Substitutions at a Nanobody Interface: A Worked Example

The target is a DUF1902 domain-containing protein from Streptomyces. All structures and binding outcomes given here are computed predictions; none has been measured.

Target sequence: MATTTYWTWIVECDEPGTGRRIASEGEVLAPLDATEQEIRQRLFPDLTAELQRRYGAGFQVEDLAPSCRFDRK

Starting nanobody, numbered sequentially from its first residue: QVQLVESGGGLVQAGGSLRLSCTASGRTFSIAQMAWFRQAPGKEREFLATVYWSSGGTYYMDSVKGRFTISRDKGKNTVYLQMDSLKPEDTAVYYCTAIGYSEPNGRYWGQGTQVTVSS

In silico complex, binder last:
Amino acid sequence: MATTTYWTWIVECDEPGTGRRIASEGEVLAPLDATEQEIRQRLFPDLTAELQRRYGAGFQVEDLAPSCRFDRK
Amino acid sequence: QVQLVESGGGLVQAGGSLRLSCTASGRTFSIAQMAWFRQAPGKEREFLATVYWSSGGTYYMDSVKGRFTISRDKGKNTVYLQMDSLKPEDTAVYYCTAIGYSEPNGRYWGQGTQVTVSS
């Protein structure tokens, strides 16, 4: 019986202040009973680092938090 | 393509320790997460532990918490599983898995390394 599952995260929006198009998605492996809040807490530091790699060191994923969507597969 | 290569398995007496390693190589440079699973003969594959790559945050199943420690070395694209206080019930093939941010993304699995814990 599986104890973890894959979750999909999606960030798709225009960045506040700049208007820059942000469009990224991926997966995260998390416990089956994880809440969206728990996944956000575990993912956001890593997501910030990745999006800063893609869009520049000043990028702040917290400014886009309402744009992040998490769907359990 | 990304390849995951596990090493460090072997035979050990109960109460002993082993350290597994898994190195990701290939074209992807955007590891998001790595994890360890295991599968004993006749049983389903079981999640053990994961590490989120940039932050280093970890999560463990209760069955191994306190005995196993996952860690990573970002410079070597390598995840480790330190296994202490091993029991015969830990006998299994141990698999490394990775999730990448890069396109094409996906789930990557190693071929596994055998750990055998004798009484």
């Amino acid at each position: 019986m599986a104890t973890t599952t894959y979750w999909t995260w999606i960030v798709e929006c225009d960045e506040p202040g700049t208007g820059r198009r942000i469009a990224s998605e991926g997966e995260v492996l998390a416990p089956l009973d994880a809440t969206e809040q728990e996944i956000r807490q575990r993912l956001f530091p890593d997501l910030t680092a990745e999006l800063q790699r893609r869009y520049g060191a000043g990028f702040q994923v917290e400014d886009l938090a309402p744009s992040c969507r998490f769907d359990r597969k | 393509q990304v390849q995951l290569v596990e090493s460090g398995g072997g035979l050990v007496q109960a109460g002993g320790s082993l350290r597994l390693s898994c190195t990701a190589s290939g074209r992807t440079f955007s590891i998001a997460q790595m994890a360890w699973f295991r599968q004993a003969p006749g049983k389903e594959r079981e999640f053990l532990a994961t590490v989120y790559w940039s932050s280093g945050g970890t999560y463990y199943m209760d069955s191994v918490k306190g005995r196993f420690t996952i860690s990573r070395d970002k410079g070597k694209n390598t995840v480790y599983l330190q296994m202490d206080s091993l029991k015969p019930e830990d006998t299994a093939v141990y698999y490394c898995t990775a999730i990448g941010y890069s396109e094409p993304n996906g789930r990557y699995w190693g071929q596994g390394t055998q750990v055998t814990v004798s009484s």

1. The first step combines Ala32→Gly in CDR1 with Tyr101→Leu in CDR3. Ala32 only grazes the target's Asp46. Tyr101 lies against target Trp9 and Glu50, and its backbone hydrogen-bonds to target Arg54. In terms of binding, the pair is predicted to be neither a gain nor a loss relative to the incumbent, so the starting design stays. Leu101 still covers Trp9 and Glu50 and adds Asp46, but the backbone bond to Arg54 is gone. The retained nonpolar contact may explain the small effect.

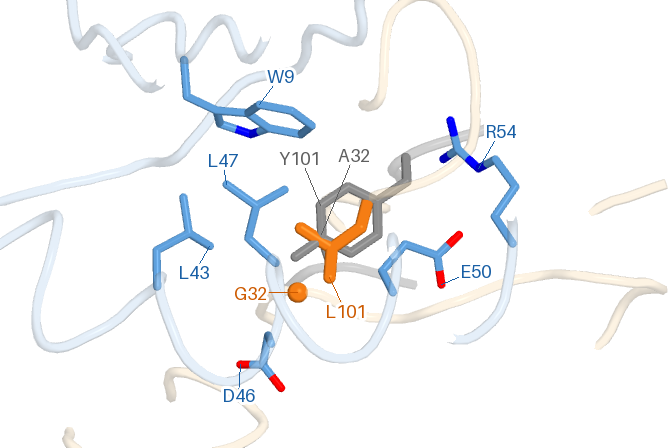
Close-up of Tyr101→Leu and Ala32→Gly near target Trp9, Asp46 and Glu50, with old side chains gray, new ones orange and target residues blue. The close-ups each come from a single predicted structure, whose polar contacts are dashed; the text counts only contacts that most of the models share.

2. The next step joins Tyr52→Leu in CDR2 to Arg107→Ser in CDR3. Tyr52 rests on target Val28 and Arg42, and its side chain hydrogen-bonds to the backbone of target Leu29. Arg107 covers target Tyr6 and forms a salt bridge with target Glu27, though target Lys73, of like charge, is close. Relative to the incumbent, the pair is predicted to disfavor complex formation with the target, and it is not carried forward. The model places neither new side chain reliably, so contacts cannot supply a reason.

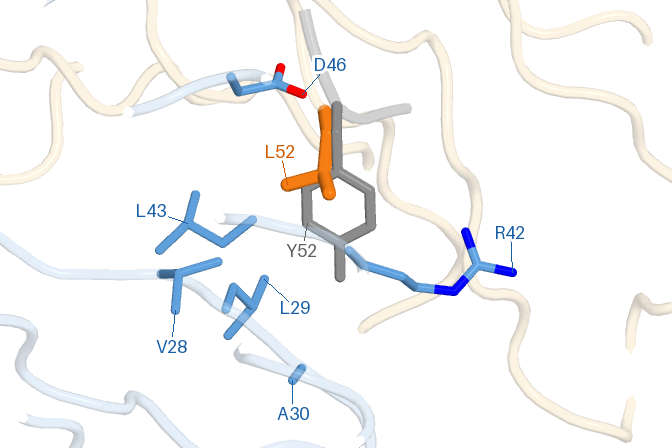
Close-up of Tyr52→Leu near target Val28, Leu29 and Arg42.

3. This step pairs Gln33→Ser in CDR1 with Tyr101→Trp in CDR3. Gln33 touches target Leu29 and hydrogen-bonds to its backbone; Tyr101 has the Trp9, Glu50 and Arg54 contacts already described. It seems that the pair, when placed in the incumbent, is unfavorable to predicted binding, and the starting design remains in place. The new side chains again lack a dependable modelled position. The result cannot be assigned to either substitution.

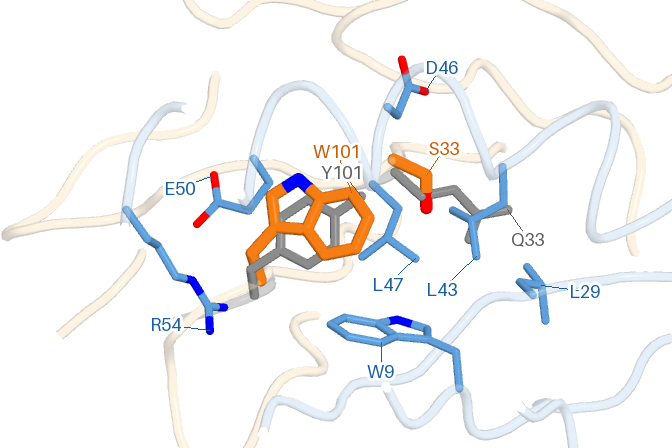
Close-up of Tyr101→Trp and Gln33→Ser near target Trp9, Leu29 and Glu50.

4. Here a single substitution is made, Tyr59→Trp in CDR2. Tyr59 sits against target Pro31 and Arg42. Summary for Tyr59→Trp: a predicted improvement, and the variant becomes the incumbent. Trp59 keeps both contacts and extends to target Ala34, Glu38 and Ile39. Its larger aromatic surface is a likely reason, and because nothing else changes, the predicted gain belongs to this substitution.

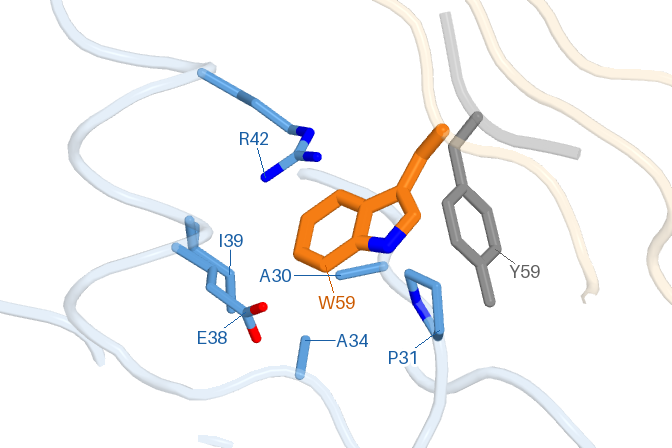
Close-up of Tyr59→Trp near target Pro31, Ala34, Glu38, Ile39 and Arg42.

5. Three substitutions come together: Tyr52→Asn and Trp53→Tyr in CDR2, and Tyr101→Phe in CDR3. Tyr52 touches Val28 and Arg42 and bonds to the Leu29 backbone; Trp53 offers a backbone hydrogen bond to target Asp46; Tyr101 covers Trp9 and Glu50. Once the triple variant is adopted, the binder is predicted to bind the target more loosely, so the incumbent stands. Asn52 now bonds to the backbone of Arg42, Tyr53 has only marginal contact with Asp46, and Phe101 adds Asp46 and target Leu47 to its earlier contacts. Small, polar Asn52 probably replaces the aromatic surface of Tyr52 poorly, but the three effects are not separated.

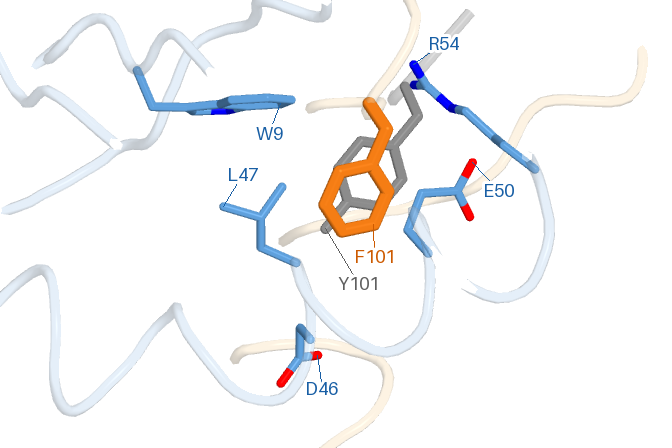
Close-up of Tyr101→Phe near target Trp9, Asp46, Leu47 and Glu50.

6. Two CDR2 residues change: Ser55→Arg and Trp59→Ile. Ser55 meets target Pro45 and hydrogen-bonds to Asp46 through both backbone and side chain. Trp59 spans Pro31, Ala34, Glu38, Ile39 and Arg42. In terms of binding, the pair is predicted to be a step backward from the incumbent, which is retained. Arg55 keeps the backbone bond but not the side-chain bond, while Ile59 reaches only Pro31 and Arg42. The smaller, non-aromatic Ile59 likely contributes, though Arg55 may share the effect.

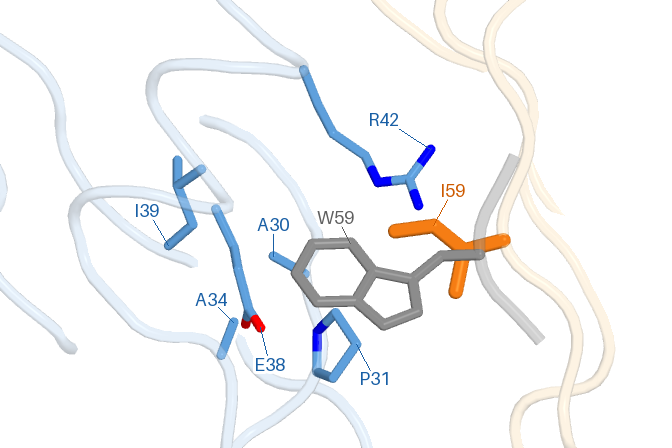
Close-up of Trp59→Ile near target Pro31, Ala34, Glu38, Ile39 and Arg42.

7. This step combines Ser54→Tyr in CDR2 with Tyr101→Trp in CDR3. Ser54 touches Asp46 and hydrogen-bonds to it through its backbone; Tyr101 covers Trp9 and Glu50. Relative to the incumbent, the pair is predicted to favor complex formation with the target, and it is carried forward. Tyr54 keeps the earlier contacts and adds target Ala49. Trp101 adds Asp46 and Leu47, with a backbone hydrogen bond to Arg54. More aromatic surface at both positions may explain the gain, whose shares remain unknown.

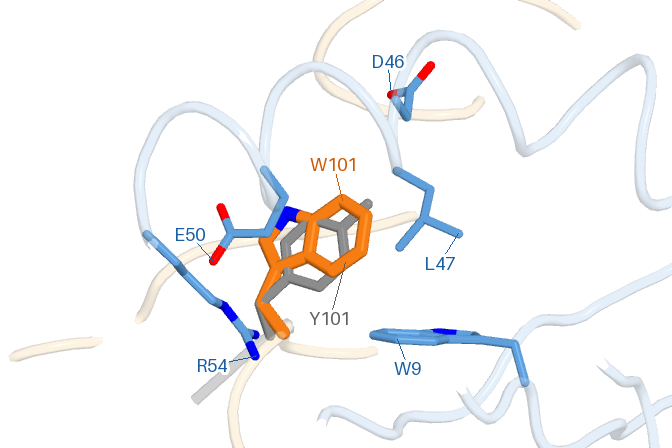
Close-up of Tyr101→Trp near target Trp9, Asp46, Leu47, Glu50 and Arg54.

8. Tyr52→Leu returns, now with Arg107→Gly. Tyr52 still contacts Val28, Arg42 and the Leu29 backbone, and Arg107 still touches Tyr6 and pairs with Glu27 near Lys73. It seems that the pair, when placed in the incumbent, is inconsequential for predicted binding; the incumbent is kept. Leu52 meets Arg42 and target Leu43, and Gly107 has no steady contact. Elsewhere, Trp59 gains a hydrogen bond to Glu38. The contacts do not fully explain why losing the salt bridge carries no visible cost here.

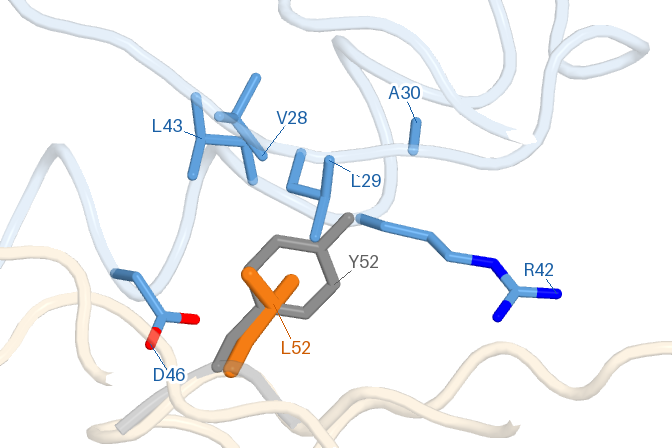
Close-up of Tyr52→Leu near target Val28, Leu29, Arg42 and Leu43.

9. Two more CDR2 substitutions follow, Tyr54→Arg and Trp59→Tyr. Tyr54 touches Asp46 and Ala49 and makes a backbone bond to Asp46; Trp59 covers target Ala30, Pro31, Ala34, Glu38, Ile39 and Arg42. Summary for the pair: a large predicted setback, and neither is adopted. Arg54 keeps the listed contacts of Tyr54, but Tyr59 touches only Pro31. The lost surface around position 59 is the likelier visible cause, although the pair does not isolate it.

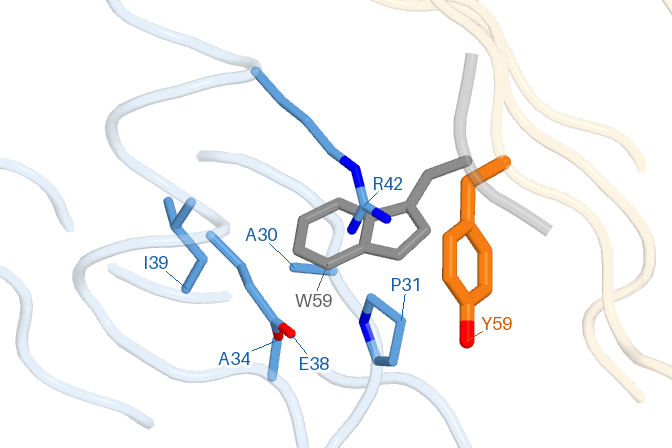
Close-up of Trp59→Tyr near target Ala30, Pro31, Glu38 and Arg42.

10. Ala32→Gln in CDR1 is combined with Gly57→Asn in CDR2. Ala32 has only slight contact with Asp46, and Gly57 has no steady contact. Once the double variant is adopted, the binder is predicted to bind the target more tightly, and it becomes the incumbent. Gln32 hydrogen-bonds to Trp9 and to the backbone of Glu27, and also meets Leu43. Asn57 touches Arg42 and bonds to its backbone. Two polar side chains able to hydrogen-bond plausibly account for the gain together.

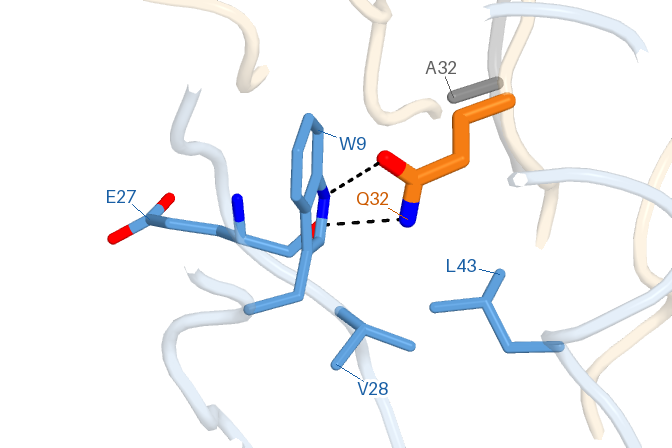
Close-up of Ala32→Gln near target Trp9, Glu27 and Leu43.

11. Three positions change: Trp53→Tyr and Tyr54→Arg in CDR2, and Glu103→Ser in CDR3. Trp53 and Tyr54 each make a backbone hydrogen bond to Asp46, and Tyr54 also touches Asp46 and Ala49; Glu103 is marginally near target Glu25. In terms of binding, the triple is predicted to be a step backward from the incumbent, which stays. Tyr53 and Arg54 reproduce the earlier contacts, while Ser103 has none that is steady. The contacts at these positions therefore leave the decline largely unexplained.

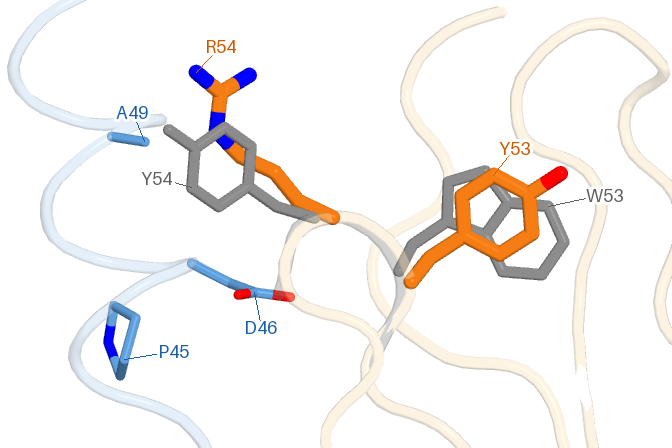
Close-up of Tyr54→Arg and Trp53→Tyr near target Pro45, Asp46 and Ala49.

12. Gln33→Arg in CDR1 accompanies Arg107→Thr in CDR3. Gln33 touches Val28 and Leu29 and bonds to the Leu29 backbone; Arg107 covers Tyr6 and pairs with Glu27. Relative to the incumbent, the pair is predicted to disfavor complex formation with the target strongly, and it is dropped. Arg33 bonds instead to the Glu27 backbone and touches Val28, while Thr107 makes no steady contact. Neighboring Gln32 also loses its contacts with Trp9, Glu27 and Leu43, which may be part of the cause.

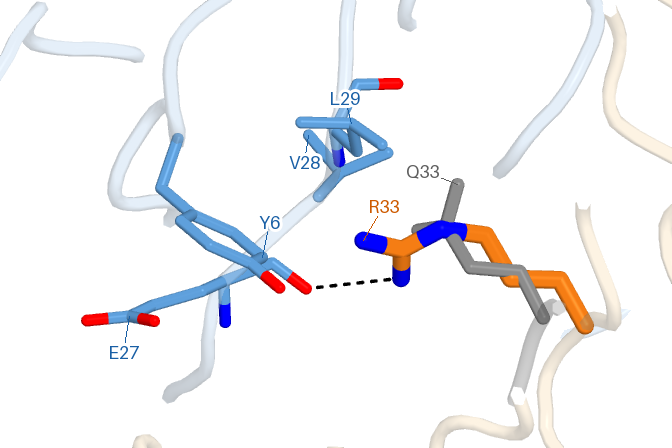
Close-up of Gln33→Arg near target Glu27, Val28 and Leu29.

13. This step contains Ser30→Tyr in CDR1, Asn57→Lys in CDR2 and Arg107→Phe in CDR3. Ser30 lies at the margin of Glu50 and target Arg53; Asn57 touches Arg42 and bonds to its backbone; Arg107 covers Tyr6 and pairs with Glu27. It seems that the triple, when placed in the incumbent, is unfavorable to predicted binding, so the incumbent remains. Tyr30 meets Arg53, Lys57 touches Arg42 without the hydrogen bond, and Phe107 trades the salt bridge for contact with Leu29. Positive Lys57 beside positive Arg42 may contribute, but no single culprit is isolated.

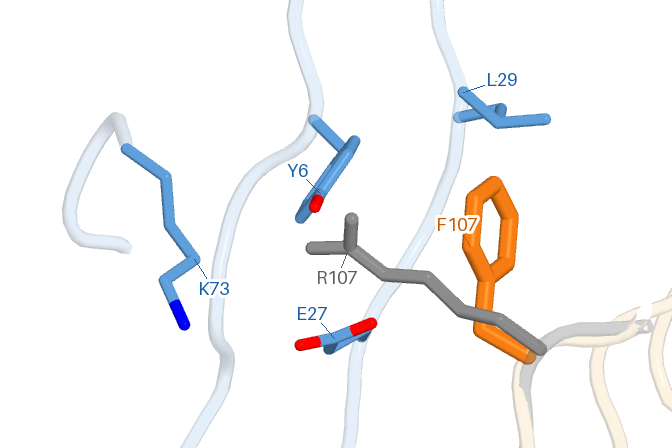
Close-up of Arg107→Phe near target Tyr6, Glu27, Leu29 and Lys73.

14. Ser55→Asp in CDR2 is tried with Ile99→Met and Glu103→Arg in CDR3. Ser55 hydrogen-bonds to Asp46 through backbone and side chain; Ile99 covers Tyr6, Glu27, Val28 and Leu29; Glu103 is marginally near Glu25. Summary for the triple: a predicted setback, and the incumbent stands. Asp55 retains only the backbone bond and touches Pro45, Met99 loses Leu29, and Arg103 gains a salt bridge with Glu25. Repulsion between Asp55 and Asp46 is a plausible cause, one the new salt bridge does not outweigh.

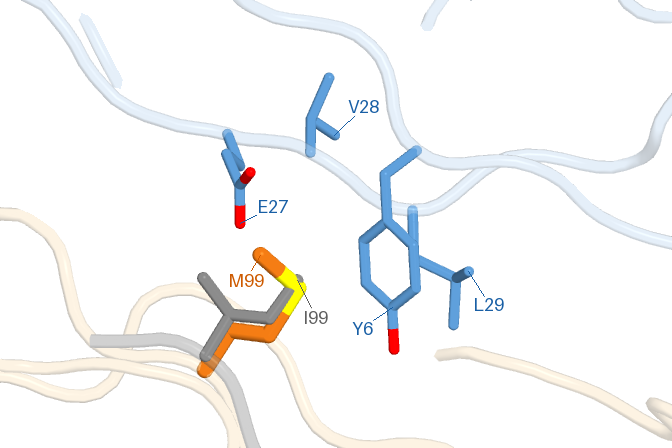
Close-up of Ile99→Met near target Tyr6, Glu27, Val28 and Leu29.

15. Two CDR2 substitutions are made, Ser55→Thr and Thr58→Arg. Ser55 has its two kinds of hydrogen bond to Asp46, and Thr58 makes a backbone bond to Arg42. Once the double variant is adopted, the binder is predicted to bind the target more loosely, and it is set aside. Thr55 keeps both bonds and adds surface contact with Pro45 and Asp46; Arg58 keeps its backbone bond. Placing positive Arg58 near Arg42 may be unfavorable, but the pair does not prove it.

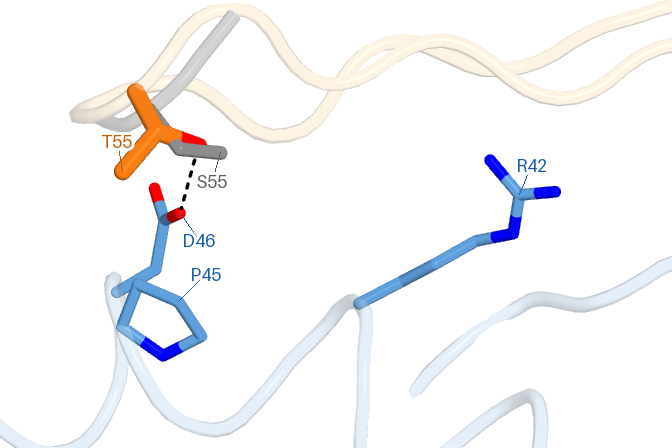
Close-up of Ser55→Thr near target Arg42, Pro45 and Asp46.

16. Gln33→Ser in CDR1, Trp59→Tyr in CDR2 and Gly106→Asn in CDR3 come together. Gln33 touches Val28 and Leu29 and bonds to the Leu29 backbone; Trp59 covers Ala30, Pro31, Ala34, Glu38, Ile39 and Arg42; Gly106 has no steady contact. In terms of binding, the triple is predicted to be an improvement over the incumbent, and it takes that place. Ser33 and Asn106 make no steady contacts. Tyr59 keeps all its predecessor's contacts except Ile39 and gains a hydrogen bond to Glu38. That bond may help, but the contribution of each substitution is unresolved.

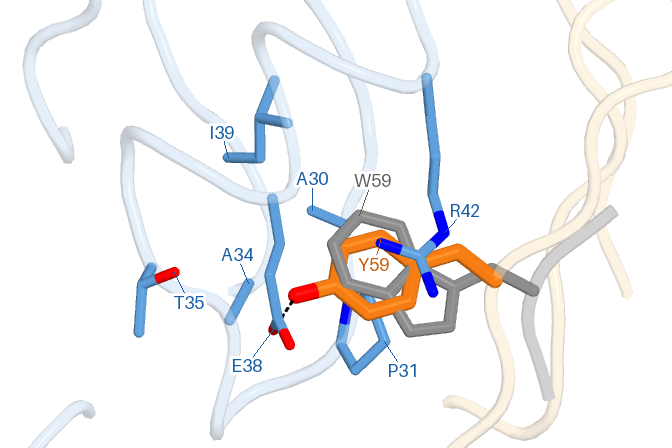
Close-up of Trp59→Tyr near target Pro31, Ala34, Glu38, Ile39 and Arg42.

17. Ser33→Gln, Asn57→Lys and Trp101→Tyr are substituted together. Ser33 has no steady contact; Asn57 touches Arg42 and bonds to its backbone; Trp101 covers Trp9, Asp46, Leu47 and Glu50, with a backbone bond to Arg54. Relative to the incumbent, the triple is predicted to disfavor complex formation with the target, and it is not adopted. Gln33 regains Leu29, and Lys57 bonds to the backbone of target Gln41. Tyr101 bonds to the Asp46 backbone but loses Leu47 and Arg54. Its smaller aromatic surface may matter, as may Lys57 beside Arg42.

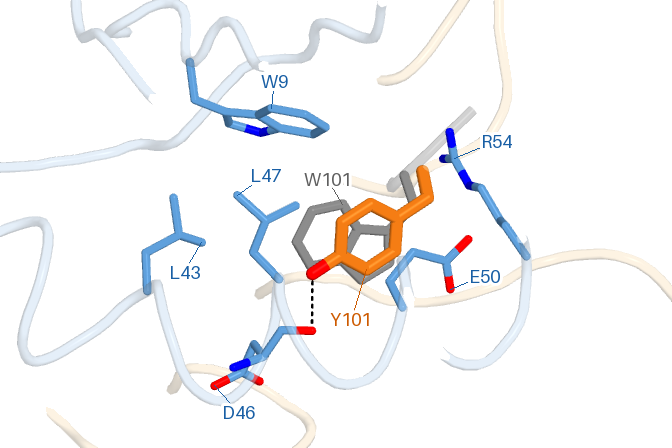
Close-up of Trp101→Tyr near target Trp9, Asp46, Leu47, Glu50 and Arg54.

18. This step pairs Asn57→Gly with Trp101→Arg. Both old residues have the contacts given in the previous step. It seems that the pair, when placed in the incumbent, is strongly unfavorable to predicted binding; the incumbent is retained. Gly57 makes no steady contact. Arg101 forms a salt bridge with Glu50 but lies near like-charged Arg53 and no longer covers Trp9 or Leu47. The lost aromatic surface probably outweighs the new charge pair, with the loss of Asn57 a possible second cause.

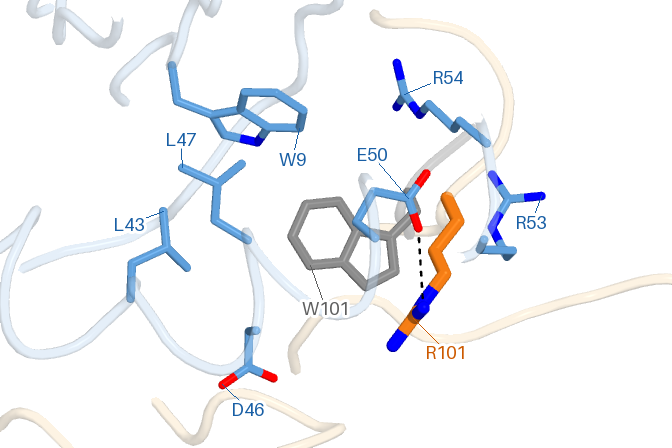
Close-up of Trp101→Arg near target Trp9, Leu47, Glu50 and Arg53.

19. Gln32→Asn in CDR1 joins Ser55→Asn in CDR2. Gln32 bonds to the Glu27 backbone and touches Val28; Ser55 meets Pro45 and bonds to Asp46 through backbone and side chain. Summary for the pair: a large predicted setback, and it is rejected. The whole binder is modelled in a different placement, where Asn32 bonds to target Ser24 and touches Glu50, and Asn55 bonds to Asp46 and touches Ala49. With the placement itself altered, local contacts cannot assign the blame.

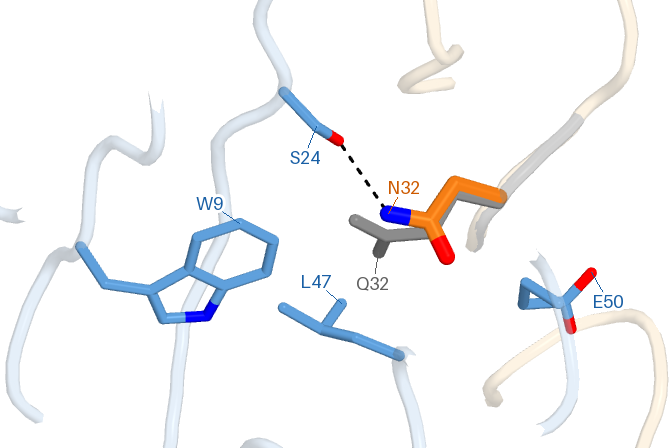
Close-up of Gln32→Asn, with the old binder laid onto the new pose, near target Trp9, Ser24 and Glu50.

The overall best is the variant from step 16, predicted to bind far better than the starting design. It carries Gln32, Ser33, Tyr54, Asn57, Trp101 and Asn106, while position 59 is again Tyr.

Final nanobody: QVQLVESGGGLVQAGGSLRLSCTASGRTFSIQSMAWFRQAPGKEREFLATVYWYSGNTYYMDSVKGRFTISRDKGKNTVYLQMDSLKPEDTAVYYCTAIGWSEPNNRYWGQGTQVTVSS

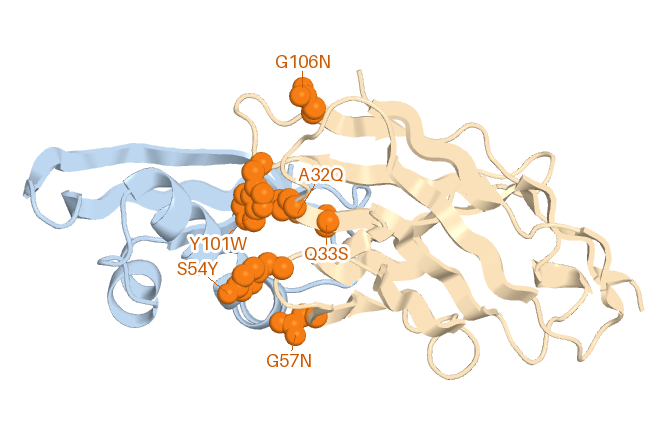
The whole final complex, with the target pale blue, the binder pale orange and the side chains that differ from the start shown as orange spheres.

What this target wants from a binder

The predictions favor broad aromatic side chains at two positions above all. Position 101 suits Trp, which covers Trp9, Leu47 and Glu50, although every test of it came with other substitutions. Position 59 suits Trp or Tyr against Pro31, Ala34, Glu38 and Arg42; only the step from Tyr to Trp was tested alone, and Tyr fared differently in two contexts. Tyr also looks suitable at 52 and 54, with less certainty.

Polar side chains appear useful at 32 and 57, where Gln and Asn reach the target's backbone. Ser55 is best kept, since Arg, Asp, Thr and Asn all appear in losing combinations. Ile99 fits the nonpolar surface of Val28 and Leu29. Arg107 pairs with Glu27, but its value is uncertain, because Gly there came at no predicted cost in one pair. Position 33 depends on context.

The predictions advise against added positive charge near Arg42 and Arg53, negative charge facing Asp46, and exchanging aromatic surface at 59 or 101 for a small or charged side chain. Most of these lessons rest on combined substitutions, so they are best treated as hypotheses to test one residue at a time.